# Nanobody design against a NIPSNAP domain-containing protein

The target is a NIPSNAP domain-containing protein from Flavobacteriaceae.

Target sequence: MKKYFLLLVLLAAFTVKAQKTRTSPIYQLRIYEIFESNKKEFHERFRDHAMRIMKKYNFKIISIYESKSDKKTEFVYFLEWPNEVTMKKAWEDFRKDQEWIDIKKLYTEKYGDVLGNIEDRVLTKLDYSPN

Starting nanobody, numbered sequentially along the chain: QVQLQESGGGLVQTGGSLRLSCKASGRISSSYKMAWSRQAPGKQREFVASIRLKDDKTYYSGSVKGRFTVSRDNAKETVYLQMNDLKPEDSAVYYCAATARVENDWAGAQITYWGRGTQVTVSS

Computed backbone of the complex, before any changes:
Amino acid sequence: MKKYFLLLVLLAAFTVKAQKTRTSPIYQLRIYEIFESNKKEFHERFRDHAMRIMKKYNFKIISIYESKSDKKTEFVYFLEWPNEVTMKKAWEDFRKDQEWIDIKKLYTEKYGDVLGNIEDRVLTKLDYSPN
Amino acid sequence: QVQLQESGGGLVQTGGSLRLSCKASGRISSSYKMAWSRQAPGKQREFVASIRLKDDKTYYSGSVKGRFTVSRDNAKETVYLQMNDLKPEDSAVYYCAATARVENDWAGAQITYWGRGTQVTVSS
């Protein structure tokens, strides 16, 4: 009786630890160089098309910013992902989406290039982050 | 890395023509696109024209379409901008750019390399 109780307690404790363990999310910082001459068309493409199609592939956009300096204007946004495998799969699927491919082609043909540099950084939130 | 050197800028009268050249050196083979941008005083840099290196497909801003032509000489690693029917509003520093994909590019990251620019001035 004492032997089986200890085994059951150890099994329950192991199960509770496994259930309480959760993957910490990872974050993705995207920095696009955009151009003042056609940034309206870039924003239209992102706001009205990219975001809708990204949602199809479970992108979670946290926040979107513009940064402007003397030399360049940058479009900056953050994504949240449950893990790196999910992130890479979602990007592969999004980039192969035929509607997205067609929209990018249409915008480039009508307005020229809307993007320059694209930076991508995978981030891990530090434990002292206030949020 | 990629180094870019523009040449062919100068002073020209309204209605005139200029041909800009951009010679690339370094790891240009990883680039998928080359482009021209320009910056006038007090304004941000704006897109002018680009050429996709895979198939030489070209793209233009609305303000230059029909007047400017981008082309390249792959053997010389040189991109050209033929500028015809020049107007005072075309006066700017013209920058050449090359865009390369980042290695293991699963998310579409890319690096754009910029030249130092060449001045184009169109007199009235």
């Amino acid at each position: 009786m004492k032997k089986y109780f200890l085994l059951l307690v150890l099994l329950a404790a192991f199960t509770v630890k496994a259930q309480k363990t959760r993957t910490s999310p990872i974050y993705q910082l995207r920095i696009y160089e955009i151009f003042e001459s056609n940034k309206k068309e870039f924003h239209e493409r992102f706001r009205d098309h990219a975001m809708r199609i990204m949602k199809k592939y479970n992108f979670k956009i946290i926040s979107i910013y513009e940064s402007k300096s003397d030399k360049k204007t940058e479009f900056v946004y953050f994504l949240e992902w449950p893990n790196e495998v999910t992130m890479k799969k979602a990007w592969e699927d999004f980039r192969k989406d035929q509607e997205w491919i067609d929209i990018k082609k249409l915008y480039t043909e009508k307005y020229g290039d809307v993007l320059g540099n694209i930076e991508d950084r995978v981030l891990t939130k530090l434990d002292y982050s206030p949020n | 890395q990629v180094q870019l050197q523009e040449s062919g800028g100068g002073l020209v009268q309204t209605g005139g023509s200029l041909r800009l050249s951009c010679k690339a050196s370094g790891r240009i083979s990883s680039s998928y696109k080359m482009a021209w941008s320009r910056q006038a005083p007090g304004k941000q840099r704006e897109f002018v024209a680009s050429i996709r290196l895979k198939d030489d497909k070209t793209y233009y801003s609305g303000s230059v379409k029909g007047r400017f032509t981008v082309s390249r000489d792959n053997a010389k690693e040189t991109v050209y901008l033929q500028m015809n029917d020049l107007k005072p509003e075309d006066s700017a520093v013209y920058y050449c750019a090359a865009t390369a994909r980042v290695e293991n590019d699963w998310a579409g990251a890319q690096i754009t390399y910029w030249g130092r620019g060449t001045q184009v001035t169109v007199s009235s």

All structures and outcomes here come from prediction, and none is a laboratory measurement.

## 1. G108K

Relative to the running best, still the starting design, G108K makes the predicted interaction much weaker. Gly108 in CDR3 lies lightly against target Arg95 and Ile118, and the mutant has no reliable bound pose. Lysine may be too large here, or its charge may repel Arg95.

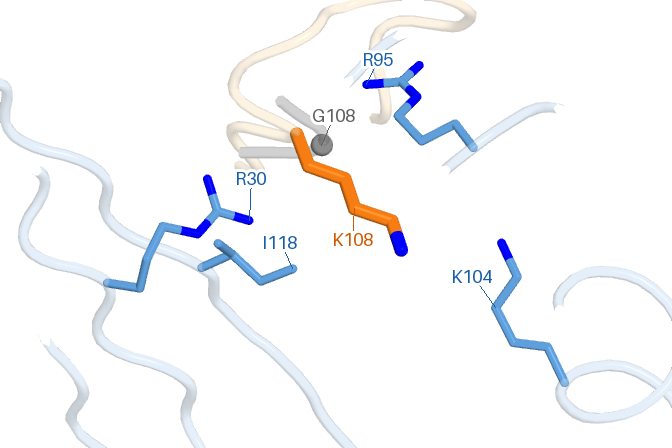
G108K near target Arg30, Arg95, Lys104 and Ile118, with the old side chain gray, the new one orange and target residues blue. Only one of the repeated predictions is pictured each time, with dashes for its possible hydrogen bonds; the text counts only contacts that most of the models share.

## 2. Y59N + D105Y + Q110H

For Y59N + D105Y + Q110H, predicted binding is much worse than for the running best. Tyr59 in CDR2 rests on target Thr108 and Glu109. In CDR3, the Asp105 backbone hydrogen-bonds to target Arg95, while Gln110 bonds to the target's backbone at Gly116 and Ile118. The mutant finds no dependable placement, and the blame cannot be divided.

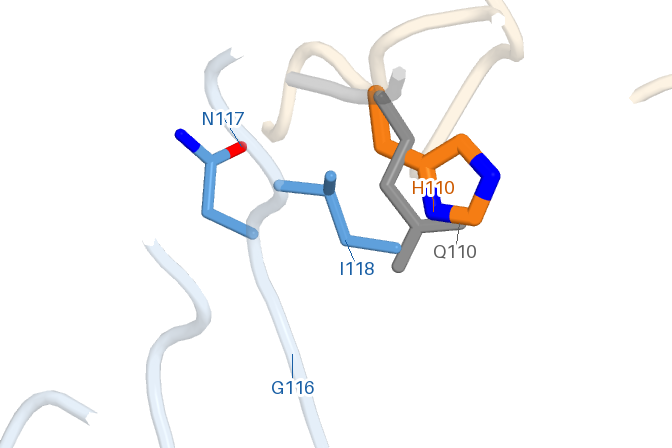
Q110H beside target Gly116, Asn117 and Ile118.

## 3. S50D + A109S + I111L

Next is S50D + A109S + I111L, which is predicted to hurt binding badly. Ser50 in CDR2 hydrogen-bonds to target Asp113, while Ala109 and Ile111 in CDR3 only graze the target. The mutant's pose is unresolved. Repulsion between the new aspartate and Asp113 is plausible, but no change is tested alone.

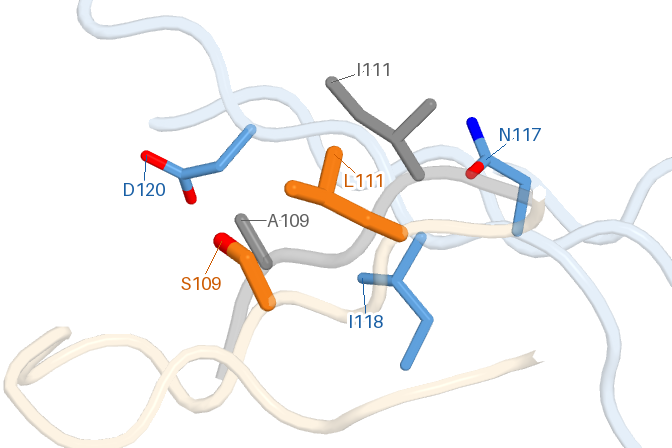
A109S and I111L with target Asn117, Ile118 and Asp120.

## 4. A109W

If we introduce A109W, we expect far looser binding. The methyl group of Ala109 sits just by target Ile118 and Asp120. With tryptophan, no convincing complex emerges, suggesting that the large ring has no room.

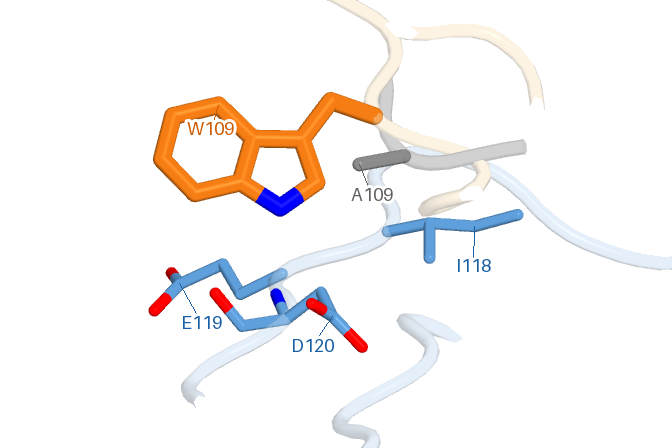
A109W near target Ile118, Glu119 and Asp120.

## 5. T112N

T112N renders the modelled binder stickier and becomes the running best. Thr112 in CDR3 hydrogen-bonds to target Asn117 through both backbone and side chain, and asparagine keeps only the backbone bond. Meanwhile, framework Gln44 moves from target Glu36 toward Lys71, Lys72 and Thr73. The threonine hydroxyl seems dispensable, though the local contacts do not explain the gain.

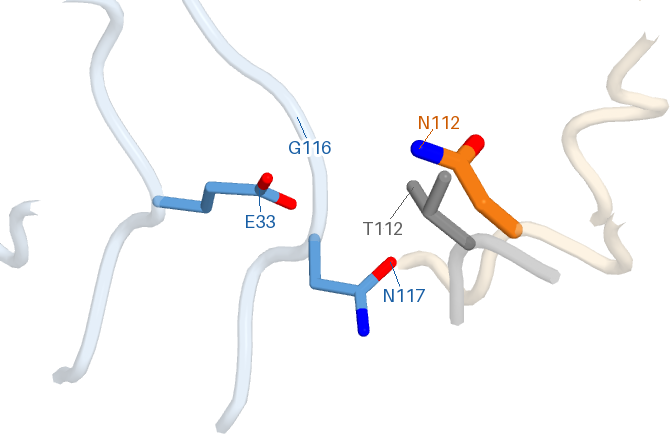
T112N with target Glu33, Gly116 and Asn117.

## 6. Q110F

Compared with the running best, Q110F greatly weakens the predicted interaction. Gln110 lies against target Ile118, pairs with its backbone and reaches the Gly116 backbone with its side-chain amide. The mutant cannot be placed reliably. Phenylalanine cannot supply that side-chain bond and may crowd the target's strand.

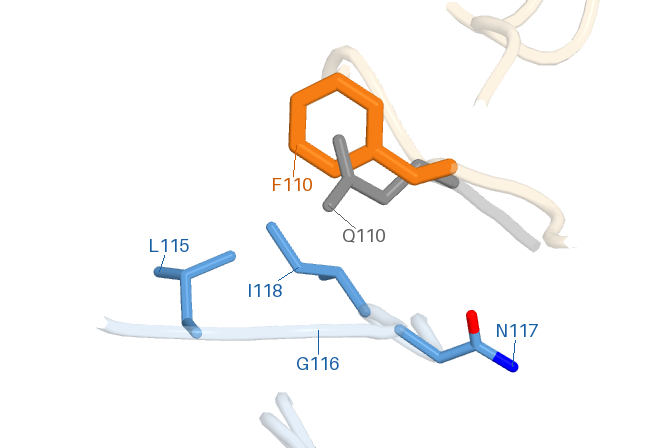
Q110F beside target Leu115, Gly116, Asn117 and Ile118.

## 7. I111T

I111T comes out worse than the running best in predicted binding. Both isoleucine and threonine merely brush target Asn117. Farther away, binder Lys65 loses a hydrogen bond to the backbone of target Lys110, but nothing local accounts for the decline.

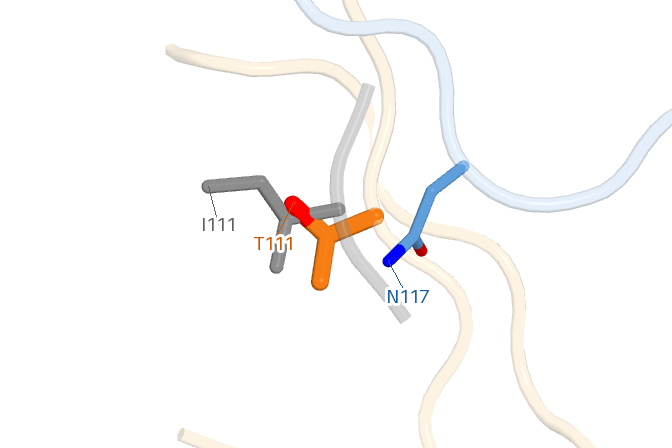
I111T beside target Asn117.

## 8. I28T + R52W + W106Y

Consider I28T + R52W + W106Y, which helps predicted binding and is carried forward. Binder position 28 in CDR1 makes no lasting contact either way, and Trp52 in CDR2 gains only a faint touch with target Asp113.

In CDR3, Tyr106 keeps tryptophan's packing against target Met87, Lys88 and Trp91 and its backbone bond to Arg95. It gives up packing against target Gln28 and Val122 but hydrogen-bonds to Gln28 and Asp120. A ring tipped with a hydroxyl plausibly suits this partly polar pocket, although the gain belongs to the three changes together.

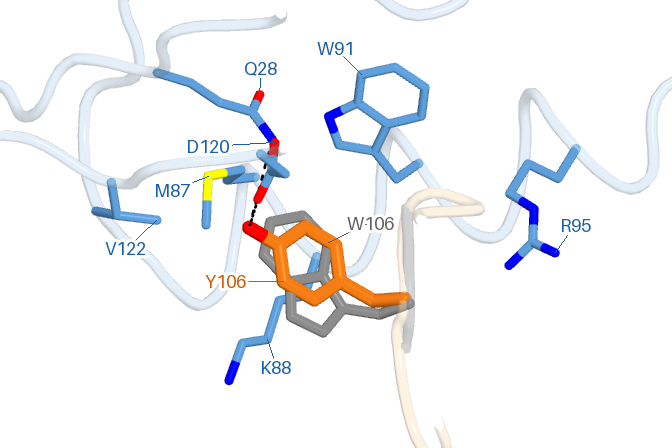
W106Y among target Gln28, Met87, Lys88, Trp91, Arg95, Asp120 and Val122.

## 9. A109T

With A109T, we expect looser binding. Alanine skims target Ile118, and threonine extends that light contact to Glu119 and Asp120 without forming a hydrogen bond. Binder Asn112 also loses its packing against target Gly116. As with tryptophan, extra bulk may disturb how CDR3 sits.

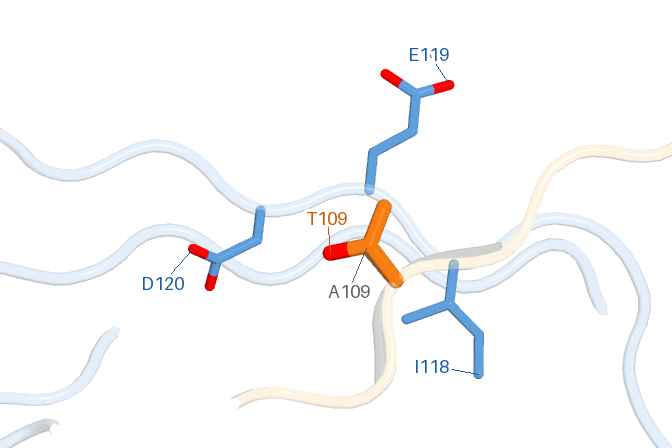
A109T near target Ile118, Glu119 and Asp120.

## 10. N112V

N112V makes the binder stickier in the prediction and becomes the running best. Like asparagine, valine rests on target Gly116 and keeps the backbone bond to Asn117, so a polar side chain appears unnecessary. Binder Gln44 swings back toward target Glu36. Since the opposite movement also accompanied a gain, that shift is a poor explanation.

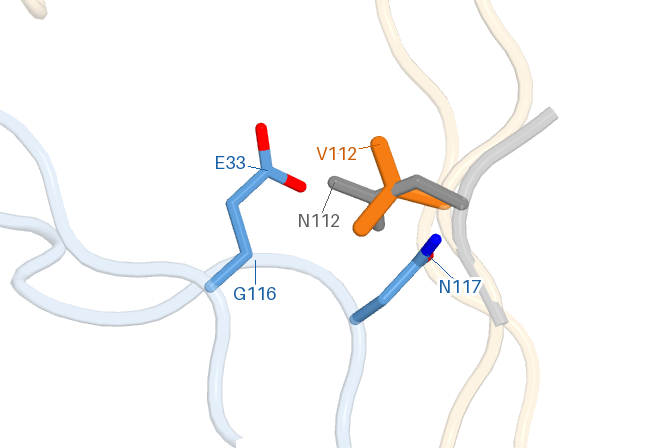
N112V with target Glu33, Gly116 and Asn117.

## 11. R101P + D105S + I111T

Against the running best, R101P + D105S + I111T strengthens the predicted interaction, and all three CDR3 changes are kept. Arg101 lies near positive target Arg95, and Asp105 near negative target Asp120. Proline makes no steady contact and serine just grazes Arg95, so both like-charge pairings disappear.

Thr111 still only brushes target Asn117. It was unfavorable alone in an earlier background, so relief of repulsion is the likelier reason for the gain, though this is not isolated.

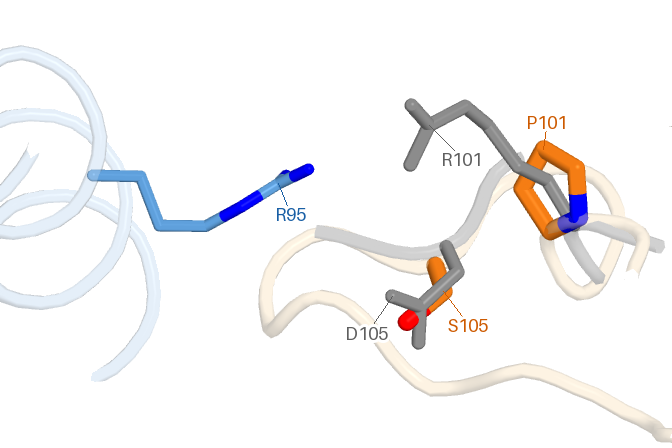
D105S and R101P near target Arg95.

## 12. S29D

For S29D, predicted binding is far worse than for the running best. Neither serine nor aspartate at this CDR1 position holds a contact with the target. Binder Gln44 trades target Lys71 and Thr73 for Glu36, but the contacts leave so large a drop unexplained.

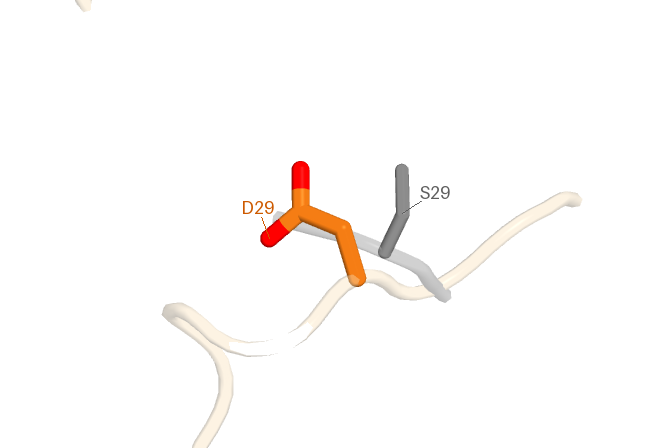
S29D, with no target residue close enough to be drawn.

## 13. A109V + Q110N + V112T

Now take A109V + Q110N + V112T, which is predicted to harm binding severely. Val109 presses on target Asp120, which alanine only approached. Asn110 retains the bonds to target Gly116 and Ile118, while Thr112 exchanges packing against Gly116 for more contact with Asn117.

Binder Tyr106, however, loses its hydrogen bonds to target Gln28 and Asp120. The added contacts may come at the price of displacing it, but no single change can be blamed.

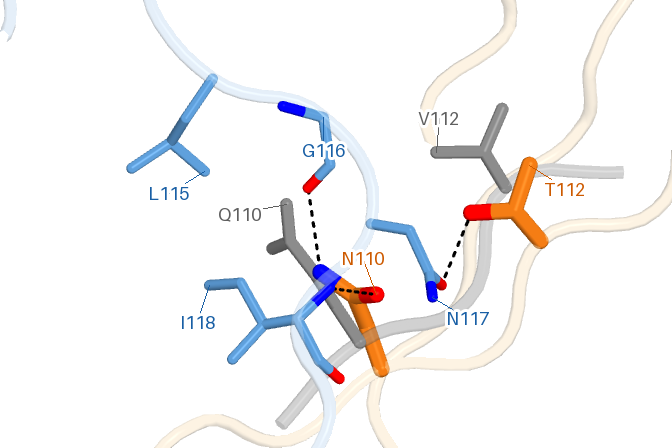
Q110N and V112T along target Leu115, Gly116, Asn117 and Ile118.

## 14. Q110T

Introducing Q110T gives looser computed binding. Threonine keeps the backbone pairing with target Ile118 and adds a side-chain bond to that backbone, but loses glutamine's bond to Gly116 and its packing against Ile118. Binder Val112 also loses its backbone bond to target Asn117. The shorter, branched side chain seems to fit this strand less well.

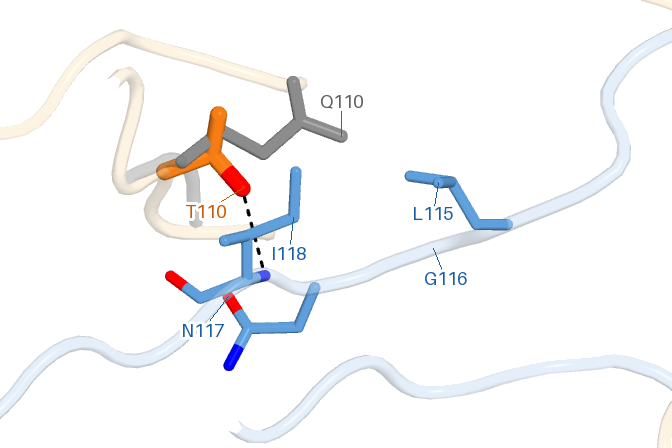
Q110T beside target Leu115, Gly116, Asn117 and Ile118.

## 15. A35Y

A35Y leaves the modelled binder less sticky. Binder Ala35, at the end of CDR1, lightly touches target Asp113, whereas tyrosine reaches target Phe35. Framework Phe47 also meets Phe35 but loses target Gly112 and Asp113. The new ring may push the binder off that loop.

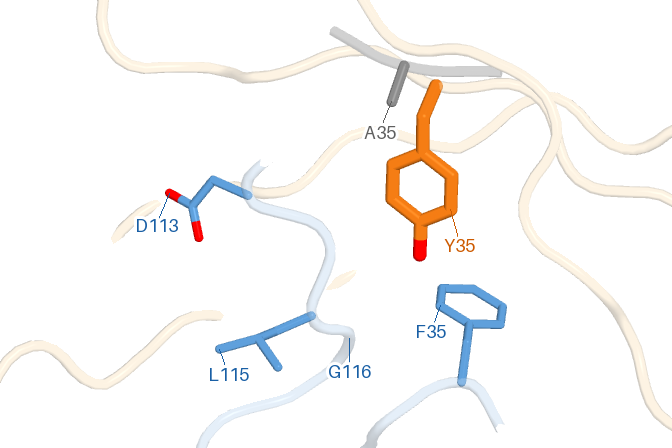
A35Y near target Phe35, Asp113, Leu115 and Gly116.

## The final design

The best design is mutant 11, which carries I28T + R52W + R101P + D105S + W106Y + I111T + T112V relative to the start. Its predicted binding is far better than the starting design's, and its interface is modelled with confidence.

Final sequence: QVQLQESGGGLVQTGGSLRLSCKASGRTSSSYKMAWSRQAPGKQREFVASIWLKDDKTYYSGSVKGRFTVSRDNAKETVYLQMNDLKPEDSAVYYCAATAPVENSYAGAQTVYWGRGTQVTVSS

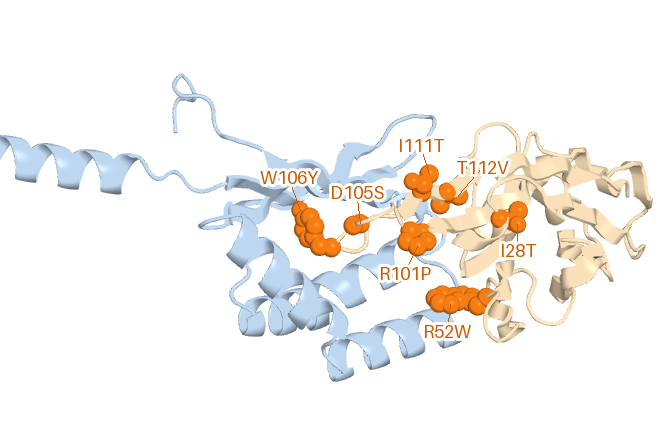
The whole final complex, with the target pale blue, the binder pale orange and side chains that differ from the start as orange spheres.

## What this target wants

The predictions favor a CDR3 that follows the target's Gly116 to Ile118 strand, with glutamine at binder position 110 and valine at 112. They also favor an aromatic residue at 106, between target Met87, Lys88 and Trp91. Tyrosine there reaches target Gln28 and Asp120, while neighboring binder Ala107 rests on Trp91 and bonds to Arg30.

Outside CDR3, the favored design meets target Asp113 with positive Lys33, the Ser50 hydroxyl and aromatic Phe47. Binder Tyr59 covers target Thr108 and Glu109, and polar Gln44 holds the stretch from target Ser69 to Thr73. These residues persist throughout, but none is tested alone.

The predictions disfavor enlarging binder Gly108, Ala109 or Ala35, replacing Gln110, and placing aspartate at 29. Less certainly, they discourage like charges near target Arg95, Asp113 and Asp120. New contacts are a poor guide when they displace existing ones.